Designing a nanobody against a DUF1496 domain-containing protein

The site on this DUF1496 domain-containing protein is made largely of loops and is rich in charged and polar groups, many of them acidic. Water already solvates such a surface well, so a binder must repay the cost of displacing it with suitable shape and chemistry. Our binder is a nanobody, a single antibody domain with three variable loops, CDR1 to CDR3. All structures and binding effects here are computed rather than measured.

The target sequence is: MKIANITFMLIGLSLSFNTYAKEYRGEIQSLGTGSLYGERCEFDSCAVIMVEDSHVGTCGPDSWDFVIRTDTESGKATLSQVLTAYTTGKEVVIGGTGKCDLMSTVESLKYIYFKFK

The starting nanobody is: QVQLVESGGGLVQAGGSLRLSCGASGTTLIADAWGWYRQASGKQRELVASINIRGRKKYADSVKGRFTISRDNAKNTVYLQMNSLKPEDTAVYYCKALEIYGKKEEYYWGQGTQVTVSS

Co-folded model of the target and the binder:
């Protein structure tokens, strides 16, 4: 009889399982590079990013919020954007993958961009 | 071998409070970060709160304002104060620690403690 009501509640709960990771919007607080993070990472070269305290991801606990694979051309370009954002203090938008597949306690970065001038 | 041990779980009525504790046994652990995860029956495990060595705290939206994470560095212990508990908070709660030893990072899990919130 009330199957439709249960279905709506289940559909509502399913919609709360967002298939897209929450975007971070704000400044870069810190950046780490070097062999330490490569050794910690599933690949030879990774960089780690700290953002403002208001961001919570699906991974943790860690001091770092996002990780970038930097042994690829796109990863090196991403690192350049992060460095520029860090040094200028300008806001960025970061999308994470929602997954902890490069480092078990750090969310993998999917994309970063500056806001429109 | 580092073993994390949770305590403080149990049965509580909705609206009640519980305080979870987690600490290492068998050896000294100086954790650089602590986290609390929970896993309800049939659900994926989720991070509910974390705290780093400088005291930076993070909370899942579902528990923000109700749960408080804290740490006692002298005792190498992390706590989760859970207020205004709801039946939806029923889960096994796990602590997780990140330890940086030299230039090597290691992660540890507890075995979990059951929290049951009755209506």
């Amino acid at each position: 009889m009330k199957i439709a009501n249960i279905t709506f509640m289940l559909i509502g709960l399913s919609l709360s399982f967002n298939t897209y990771a929450k975007e971070y919007r704000g400044e870069i607080q810190s950046l780490g590079t070097g062999s330490l993070y490569g050794e910690r990472c599933e690949f030879d070269s990774c960089a780690v990013i700290m953002v403002e305290d208001s961001h919570v991801g699906t991974c943790g606990p860690d001091s770092w919020d996002f990780v970038i694979r930097t042994d690829t051309e796109s990863g090196k370009a991403t690192l350049s954007q992060v460095l520029t954002a860090y040094t200028t203090g300008k806001e960025v938008v970061i999308g994470g993958t929602g997954k902890c597949d490069l480092m078990s306690t750090v969310e993998s970065l999917k994309y970063i961009y500056f806001k429109f001038k | 071998q580092v073993q994390l041990v949770e305590s403080g779980g149990g049965l509580v009525q909705a609206g009640g409070s519980l305080r979870l504790s987690c600490g290492a046994s068998g050896t000294t652990l100086i954790a650089d970060a602590w986290g609390w995860y929970r896993q309800a029956s049939g659900k994926q495990r989720e991070l509910v709160a974390s705290i780093n060595i400088r005291g930076r705290k993070k909370y899942a939206d579902s528990v923000k304002g109700r749960f408080t994470i804290s740490r006692d560095n002298a005792k190498n212990t992390v706590y989760l104060q859970m207020n205004s508990l709801k039946p939806e908070d029923t889960a096994v709660y796990y602590c997780k620690a990140l330890e940086i030893y030299g230039k090597k990072e290691e992660y540890y899990w507890g075995q979990g403690t059951q929290v049951t919130v009755s209506s």

Numbering runs sequentially along each chain, without an antibody scheme. Every mutation is in the binder, and each mutant is built from and compared with the best design so far.

We begin with Y107L in CDR3. The starting design cannot be placed reliably on the target, so we do not know what Tyr107 touches. If Y107L is introduced, binding is predicted to improve, and we carry it forward. Leu107 rests against target Thr105 in a complex that is now well defined. A compact aliphatic side chain plausibly fits beside threonine better than a large phenol ring.

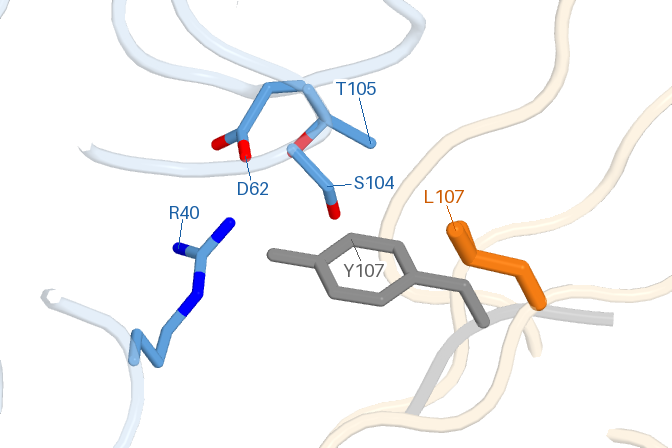
Y107L is shown with the old side chain in gray, the new one in orange, and target Arg40, Asp62, Ser104 and Thr105 in blue. Only one of the repeated predictions is pictured each time, with dashes for its possible hydrogen bonds; the description keeps to bonds found in a majority of the models.

K58P replaces a CDR2 lysine that lies against target Asp53 and forms a salt bridge with target Asp65. Predicted affinity worsens greatly, so Lys58 stays. The mutant has no dependable binding position. Proline removes the positive charge and constrains the backbone, and either effect could be responsible.

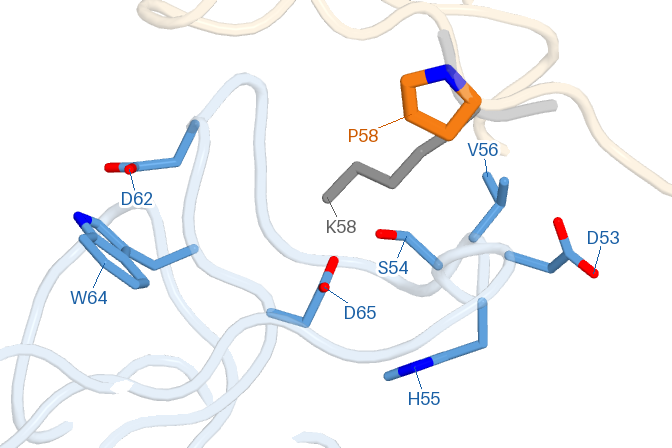
K58P is shown near target Asp53, His55, Asp62 and Asp65.

Now combine G35D, N52R, R56K and L98F. Binder Gly35 grazes target Pro61, Asn52 hydrogen-bonds to target Ser63, and Leu98 lies against target Asp62. Binder Arg56 contacts target Met50, bonds to the backbone of target Val51 and Ser63, and pairs with target Asp65. With these mutations present, the binder's hold is expected to loosen sharply, and none is kept. No reliable complex emerges. Lysine probably cannot reproduce the hydrogen bonding of arginine's guanidinium group, but any of the four changes may contribute.

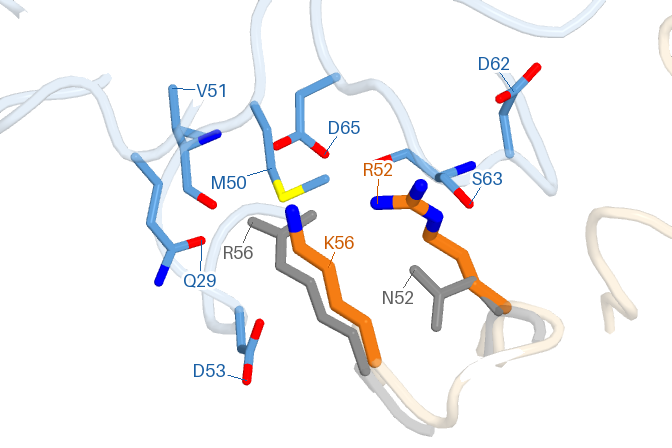
R56K and N52R are laid onto the earlier design's pose, near target Met50, Val51, Ser63 and Asp65.

K58R again changes the lysine beside target Asp53 and Asp65. Carrying it, the binder is predicted to attach less firmly, so we retain lysine. The mutant's placement is uncertain. Since arginine is also positive, this position appears to depend on side-chain shape as well as any attraction between charges.

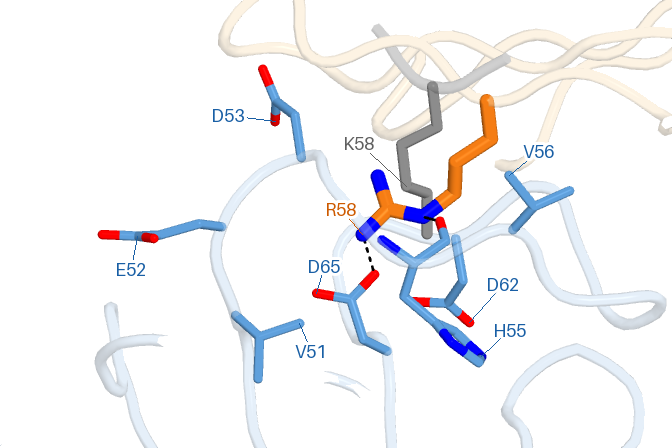
K58R is shown near target Asp53, His55, Val56 and Asp65.

Consider S50L, N52L, L98G and K103L together. The original binder residues contact target Pro61, Ser63, Asp62 and Glu39, respectively. If this set is introduced, computed binding weakens greatly, and the set is dropped. There is no trustworthy complex to inspect. Losing the Asn52 hydrogen bond, deleting the Leu98 side chain and crowding target Pro61 are all possible causes.

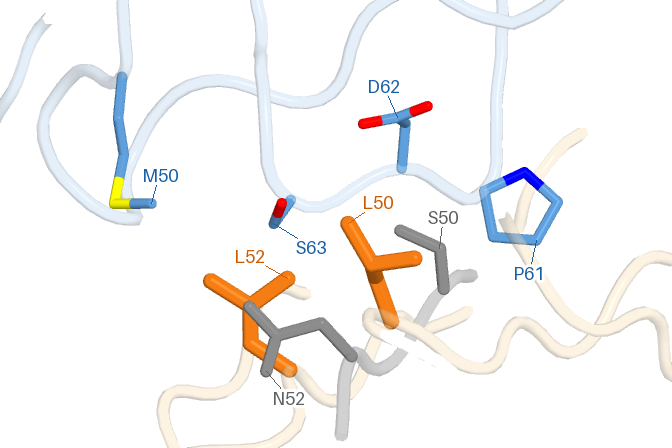
N52L and S50L are shown with target Met50, Pro61, Asp62 and Ser63.

The pair K58Q and L98D alters the lysine bridged to target Asp65 and the leucine against target Asp62. Modelled affinity falls steeply, and neither mutation is kept. No clear binding arrangement is found. Removing a positive charge and adding a negative one, each opposite an aspartate, probably makes the electrostatics unfavorable, though we cannot divide the blame.

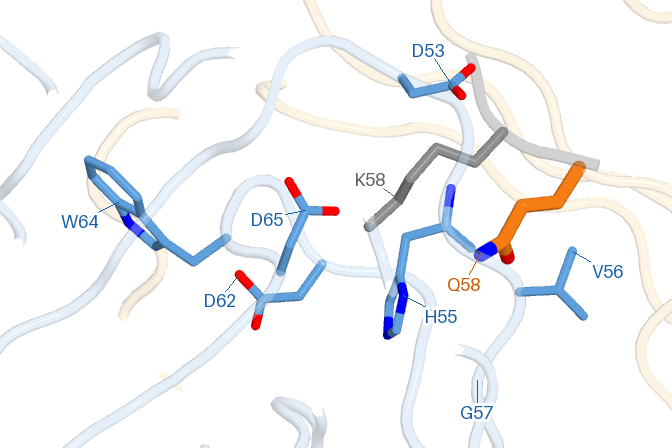
K58Q is shown near target Asp53, His55, Asp62 and Asp65.

Next come W34M, R54L, K103G and E105D. Binder Trp34 in CDR1 brushes target Pro61, and Arg54 in CDR2 has no consistent partner. In CDR3, Lys103 lies against target Glu39, while Glu105 forms a salt bridge with target Arg40 and a hydrogen bond with target Ser104. Provided all four mutations are present, the predicted hold tightens, and this becomes the best design so far.

Binder Met34 still brushes target Pro61, and Leu54 remains without a steady contact. Gly103 lightly meets target Leu36, Glu39 and Arg40, while Asp105 keeps the salt bridge and also packs against that arginine. Elsewhere, binder Lys58 gains a hydrogen bond to the backbone of target Asp62. Glycine and the shorter acid may let CDR3 settle around target Arg40, but no single mutation can be credited.

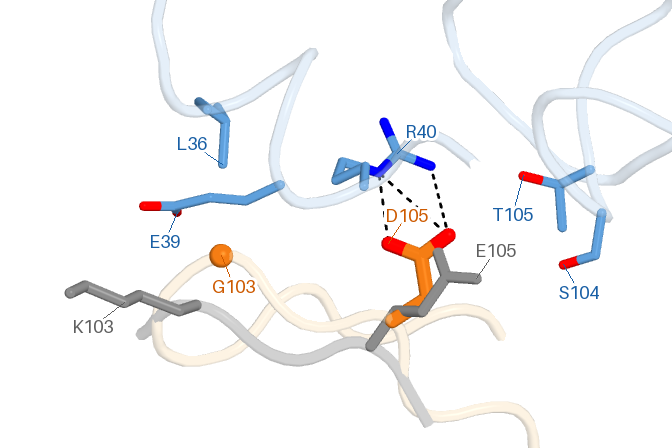
E105D and K103G are shown with target Leu36, Glu39, Arg40, Ser104 and Thr105.

L98E changes a CDR3 leucine that now contacts both Asp62 and Thr105 of the target. Carrying it, the binder is expected to attach far less firmly, so leucine stays. The complex can no longer be placed with confidence. A carboxylate here would probably have to shed water while facing the like charge of target Asp62.

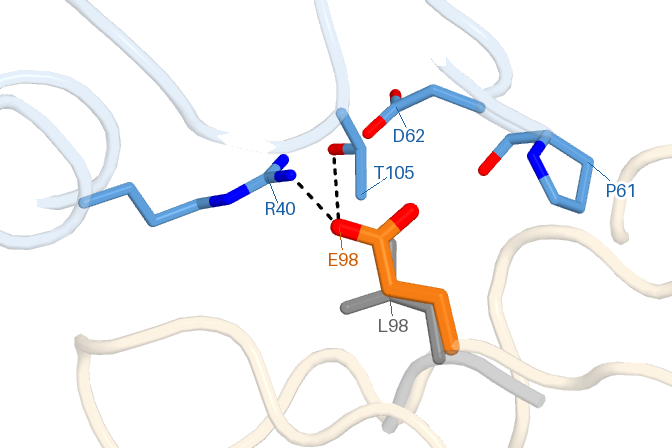
L98E is shown with target Arg40, Pro61, Asp62 and Thr105.

Take Y59R with I100V. Binder Tyr59 in CDR2 skims target Val56, and Ile100 in CDR3 leans on target Arg40. If both are introduced, binding is predicted to weaken, and we keep neither. Arg59 and Val100 make the same kinds of contact as before, so the contacts do not explain the loss.

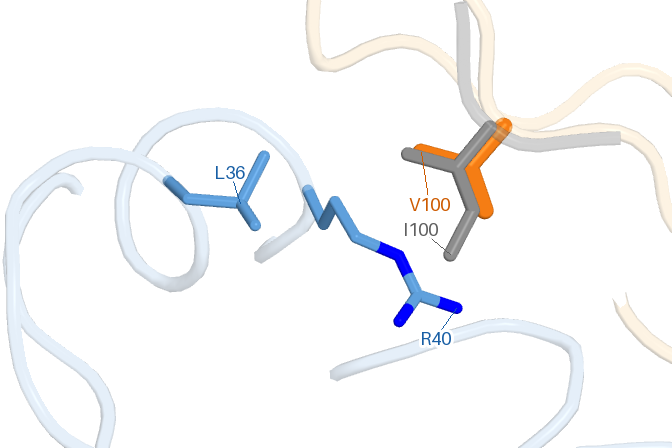
I100V is shown beside target Leu36 and Arg40.

Another mutant combines D32E, G35F, S50L and K57R. In CDR1, Asp32 grazes target Ser63 and Gly35 grazes target Pro61. In CDR2, Ser50 sits against that same proline, and Lys57 has no lasting contact. Computed affinity is much worse, and the set is discarded. No reliable placement is found. Extra bulk around target Pro61 is a reasonable suspect, since the earlier mutants that enlarge binder position 35 or 50 also fare badly, although neither position is changed alone.

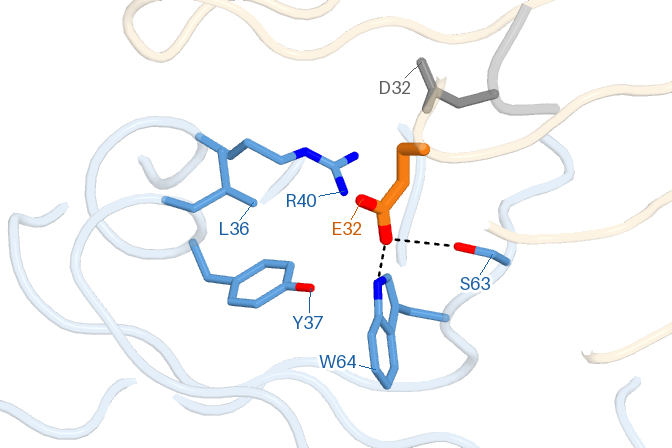
D32E is shown with target Leu36, Tyr37, Arg40, Ser63 and Trp64.

Now pair N52S with E106Y. Binder Asn52 touches and hydrogen-bonds to target Ser63, whereas Glu106 in CDR3 has no regular partner. With both present, the modelled hold tightens, and both go forward. Ser52 touches target Ser63 without the hydrogen bond, and Tyr106 makes no steady contact. The binder's framework Tyr37 now meets target Pro61, and Lys58 moves its hydrogen bond from the backbone of target Asp62 to that of target His55. The gain may reflect a small reseating of the interface, caused by either mutation or both.

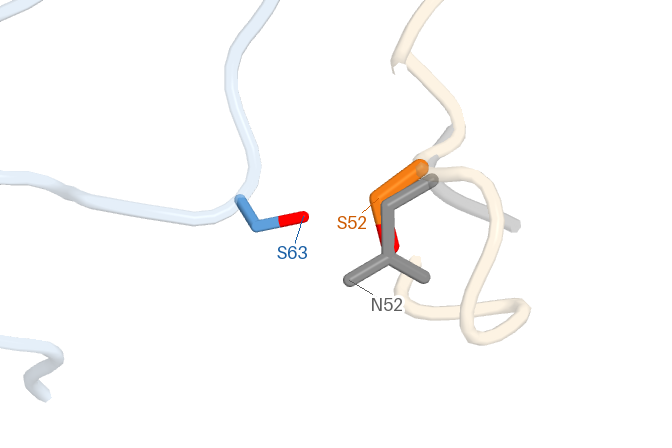
N52S is shown beside target Ser63.

A31I and K57R change peripheral residues: Ala31 in CDR1 has no consistent contact, and Lys57 in CDR2 now just reaches target Asp53. Carrying the pair, the binder is predicted to attach more firmly, making this the best design so far. Ile31 and Arg57 engage the target no more than their predecessors. However, binder Ser52 gains a hydrogen bond to target Ser63, and Leu54 closes against that serine. The benefit seems indirect, perhaps through the positioning of CDR2.

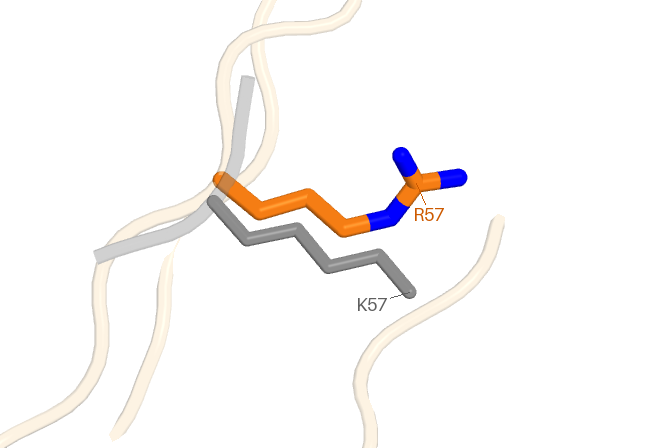
K57R is shown with no target residue close enough to be drawn.

L98S puts a small polar residue in place of the leucine against target Asp62 and Thr105. If it is introduced, predicted binding weakens greatly, and Leu98 is retained. Ser98 hydrogen-bonds to the backbone of target Pro61 but loses the leucine's contacts. The new bond apparently cannot pay for the lost packing.

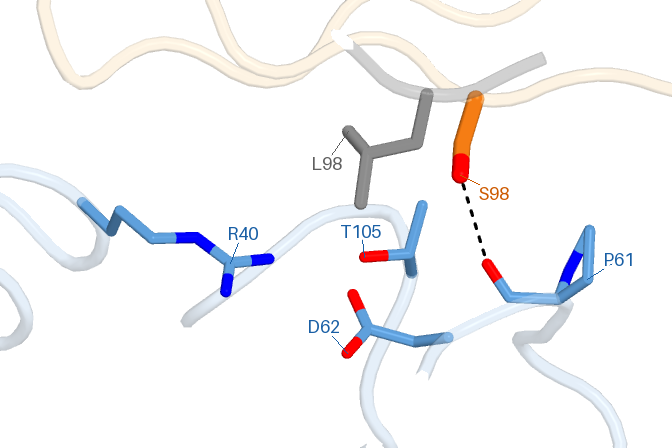
L98S is shown with target Arg40, Pro61, Asp62 and Thr105.

Consider A33L, I53Y, R57K and G103N. Binder Ala33 nestles against target Pro61 and Asp62, while Ile53 and Arg57 lightly touch target Ser63 and Asp53, respectively. Binder Gly103 by now shares a backbone-to-backbone hydrogen bond with target Arg40. Expected affinity drops sharply, and none of the four is kept. The mutant has no well-defined place on the target. Leucine may overfill the alanine's space, or asparagine may disturb a backbone shape that glycine allows, but these effects are not separated.

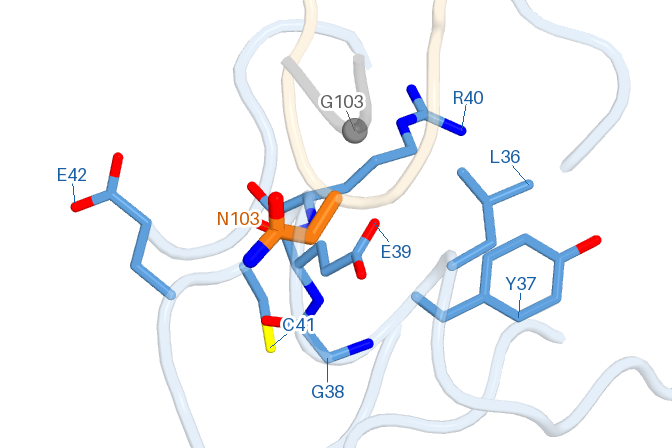
G103N is laid onto the earlier design's pose, near target Leu36, Glu39 and Arg40.

S52D and L107E replace the serine bonded to target Ser63 and the leucine against target Thr105. With these present, the computed hold loosens greatly, so both are rejected. Asp52 still touches target Ser63 but loses the hydrogen bond. Glu107 stays against target Thr105 and bonds to target Ser104. Binder Ser50 and Asp105 gain packing with target Pro61 and Arg40, respectively, but binder Tyr37 and Leu54 lose theirs with target Pro61 and Ser63, and Arg56 loses a salt bridge to target Asp53. Added negative charge probably unsettles the fit on this acidic surface.

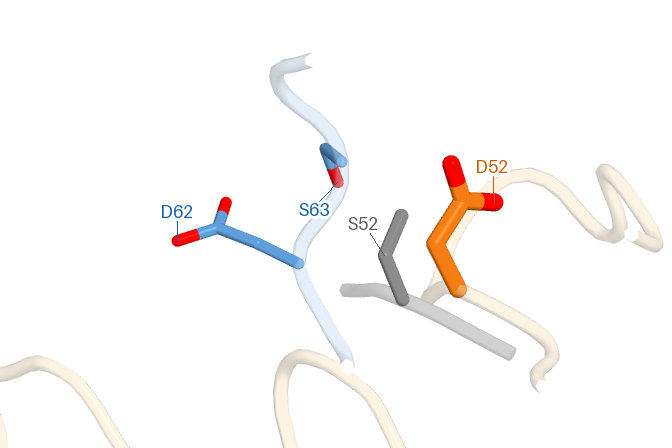
S52D is shown beside target Asp62 and Ser63.

L98F, this time alone, enlarges the residue against target Asp62 and Thr105. Carrying it, the binder is predicted to attach less firmly, and leucine stays. Phe98 keeps those contacts and reaches target Arg40, but binder Ala33 loses its contact with target Asp62. The ring may wedge the neighboring surfaces apart.

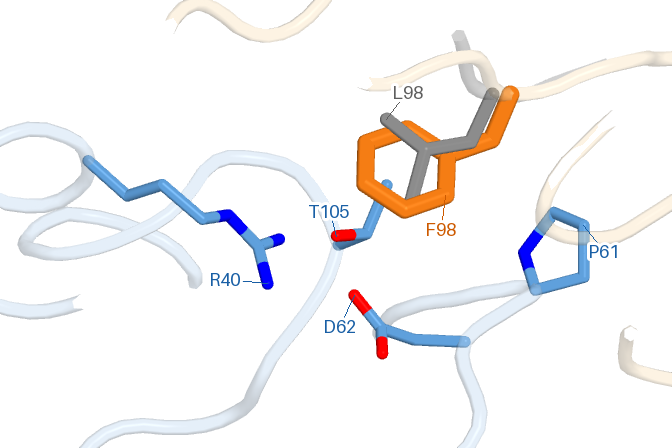
L98F is shown with target Arg40, Pro61, Asp62 and Thr105.

The best design overall carries A31I, W34M, N52S, R54L, K57R, K103G, E105D, E106Y and Y107L. It is predicted to bind far better than the start, with a confidently modelled interface.

Its sequence is: QVQLVESGGGLVQAGGSLRLSCGASGTTLIIDAMGWYRQASGKQRELVASISILGRRKYADSVKGRFTISRDNAKNTVYLQMNSLKPEDTAVYYCKALEIYGGKDYLYWGQGTQVTVSS

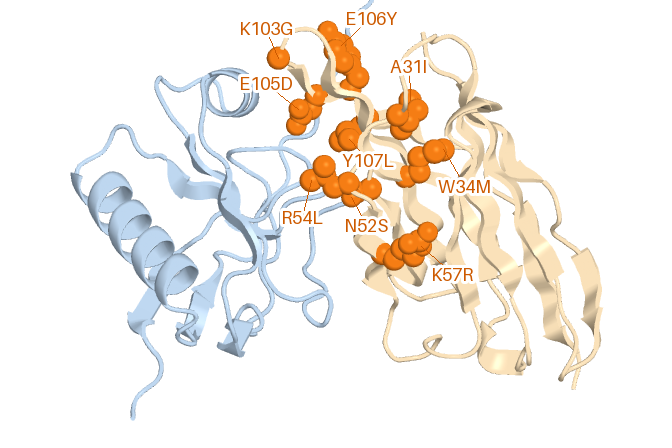
The whole final complex is shown with the target in pale blue, the binder in pale orange, and the side chains that differ from the start as orange spheres.

What does this target want? Opposite its Asp53 and Asp65, the predictions favor positive side chains from CDR2. Binder Arg56 pairs with both acids and Lys58 with target Asp65, and each also bonds to the target backbone. At position 58, lysine is preferred even to arginine. Around target Gly60 to Ser63, the favored design uses small residues, Ala33 and Ser52, supported by Leu54, Tyr37 and Lys96, while its framework Leu47 covers target Val56.

In CDR3, the predictions favor medium-sized aliphatic side chains: Leu98 against target Asp62 and Thr105, and Leu107 against target Thr105. Both preferences are supported by single mutations. Target Arg40 is held by packing from binder Ile100, a backbone bond from Gly103 and a salt bridge from Asp105, an arrangement whose parts are tested only in combination with other changes.

The predictions argue against acidic, small polar or aromatic replacements for binder Leu98, and against replacing Lys58. Less certainly, because the mutations come in groups, they also disfavor bulk at binder positions 33, 35 and 50 and new negative charge at positions 52 and 107.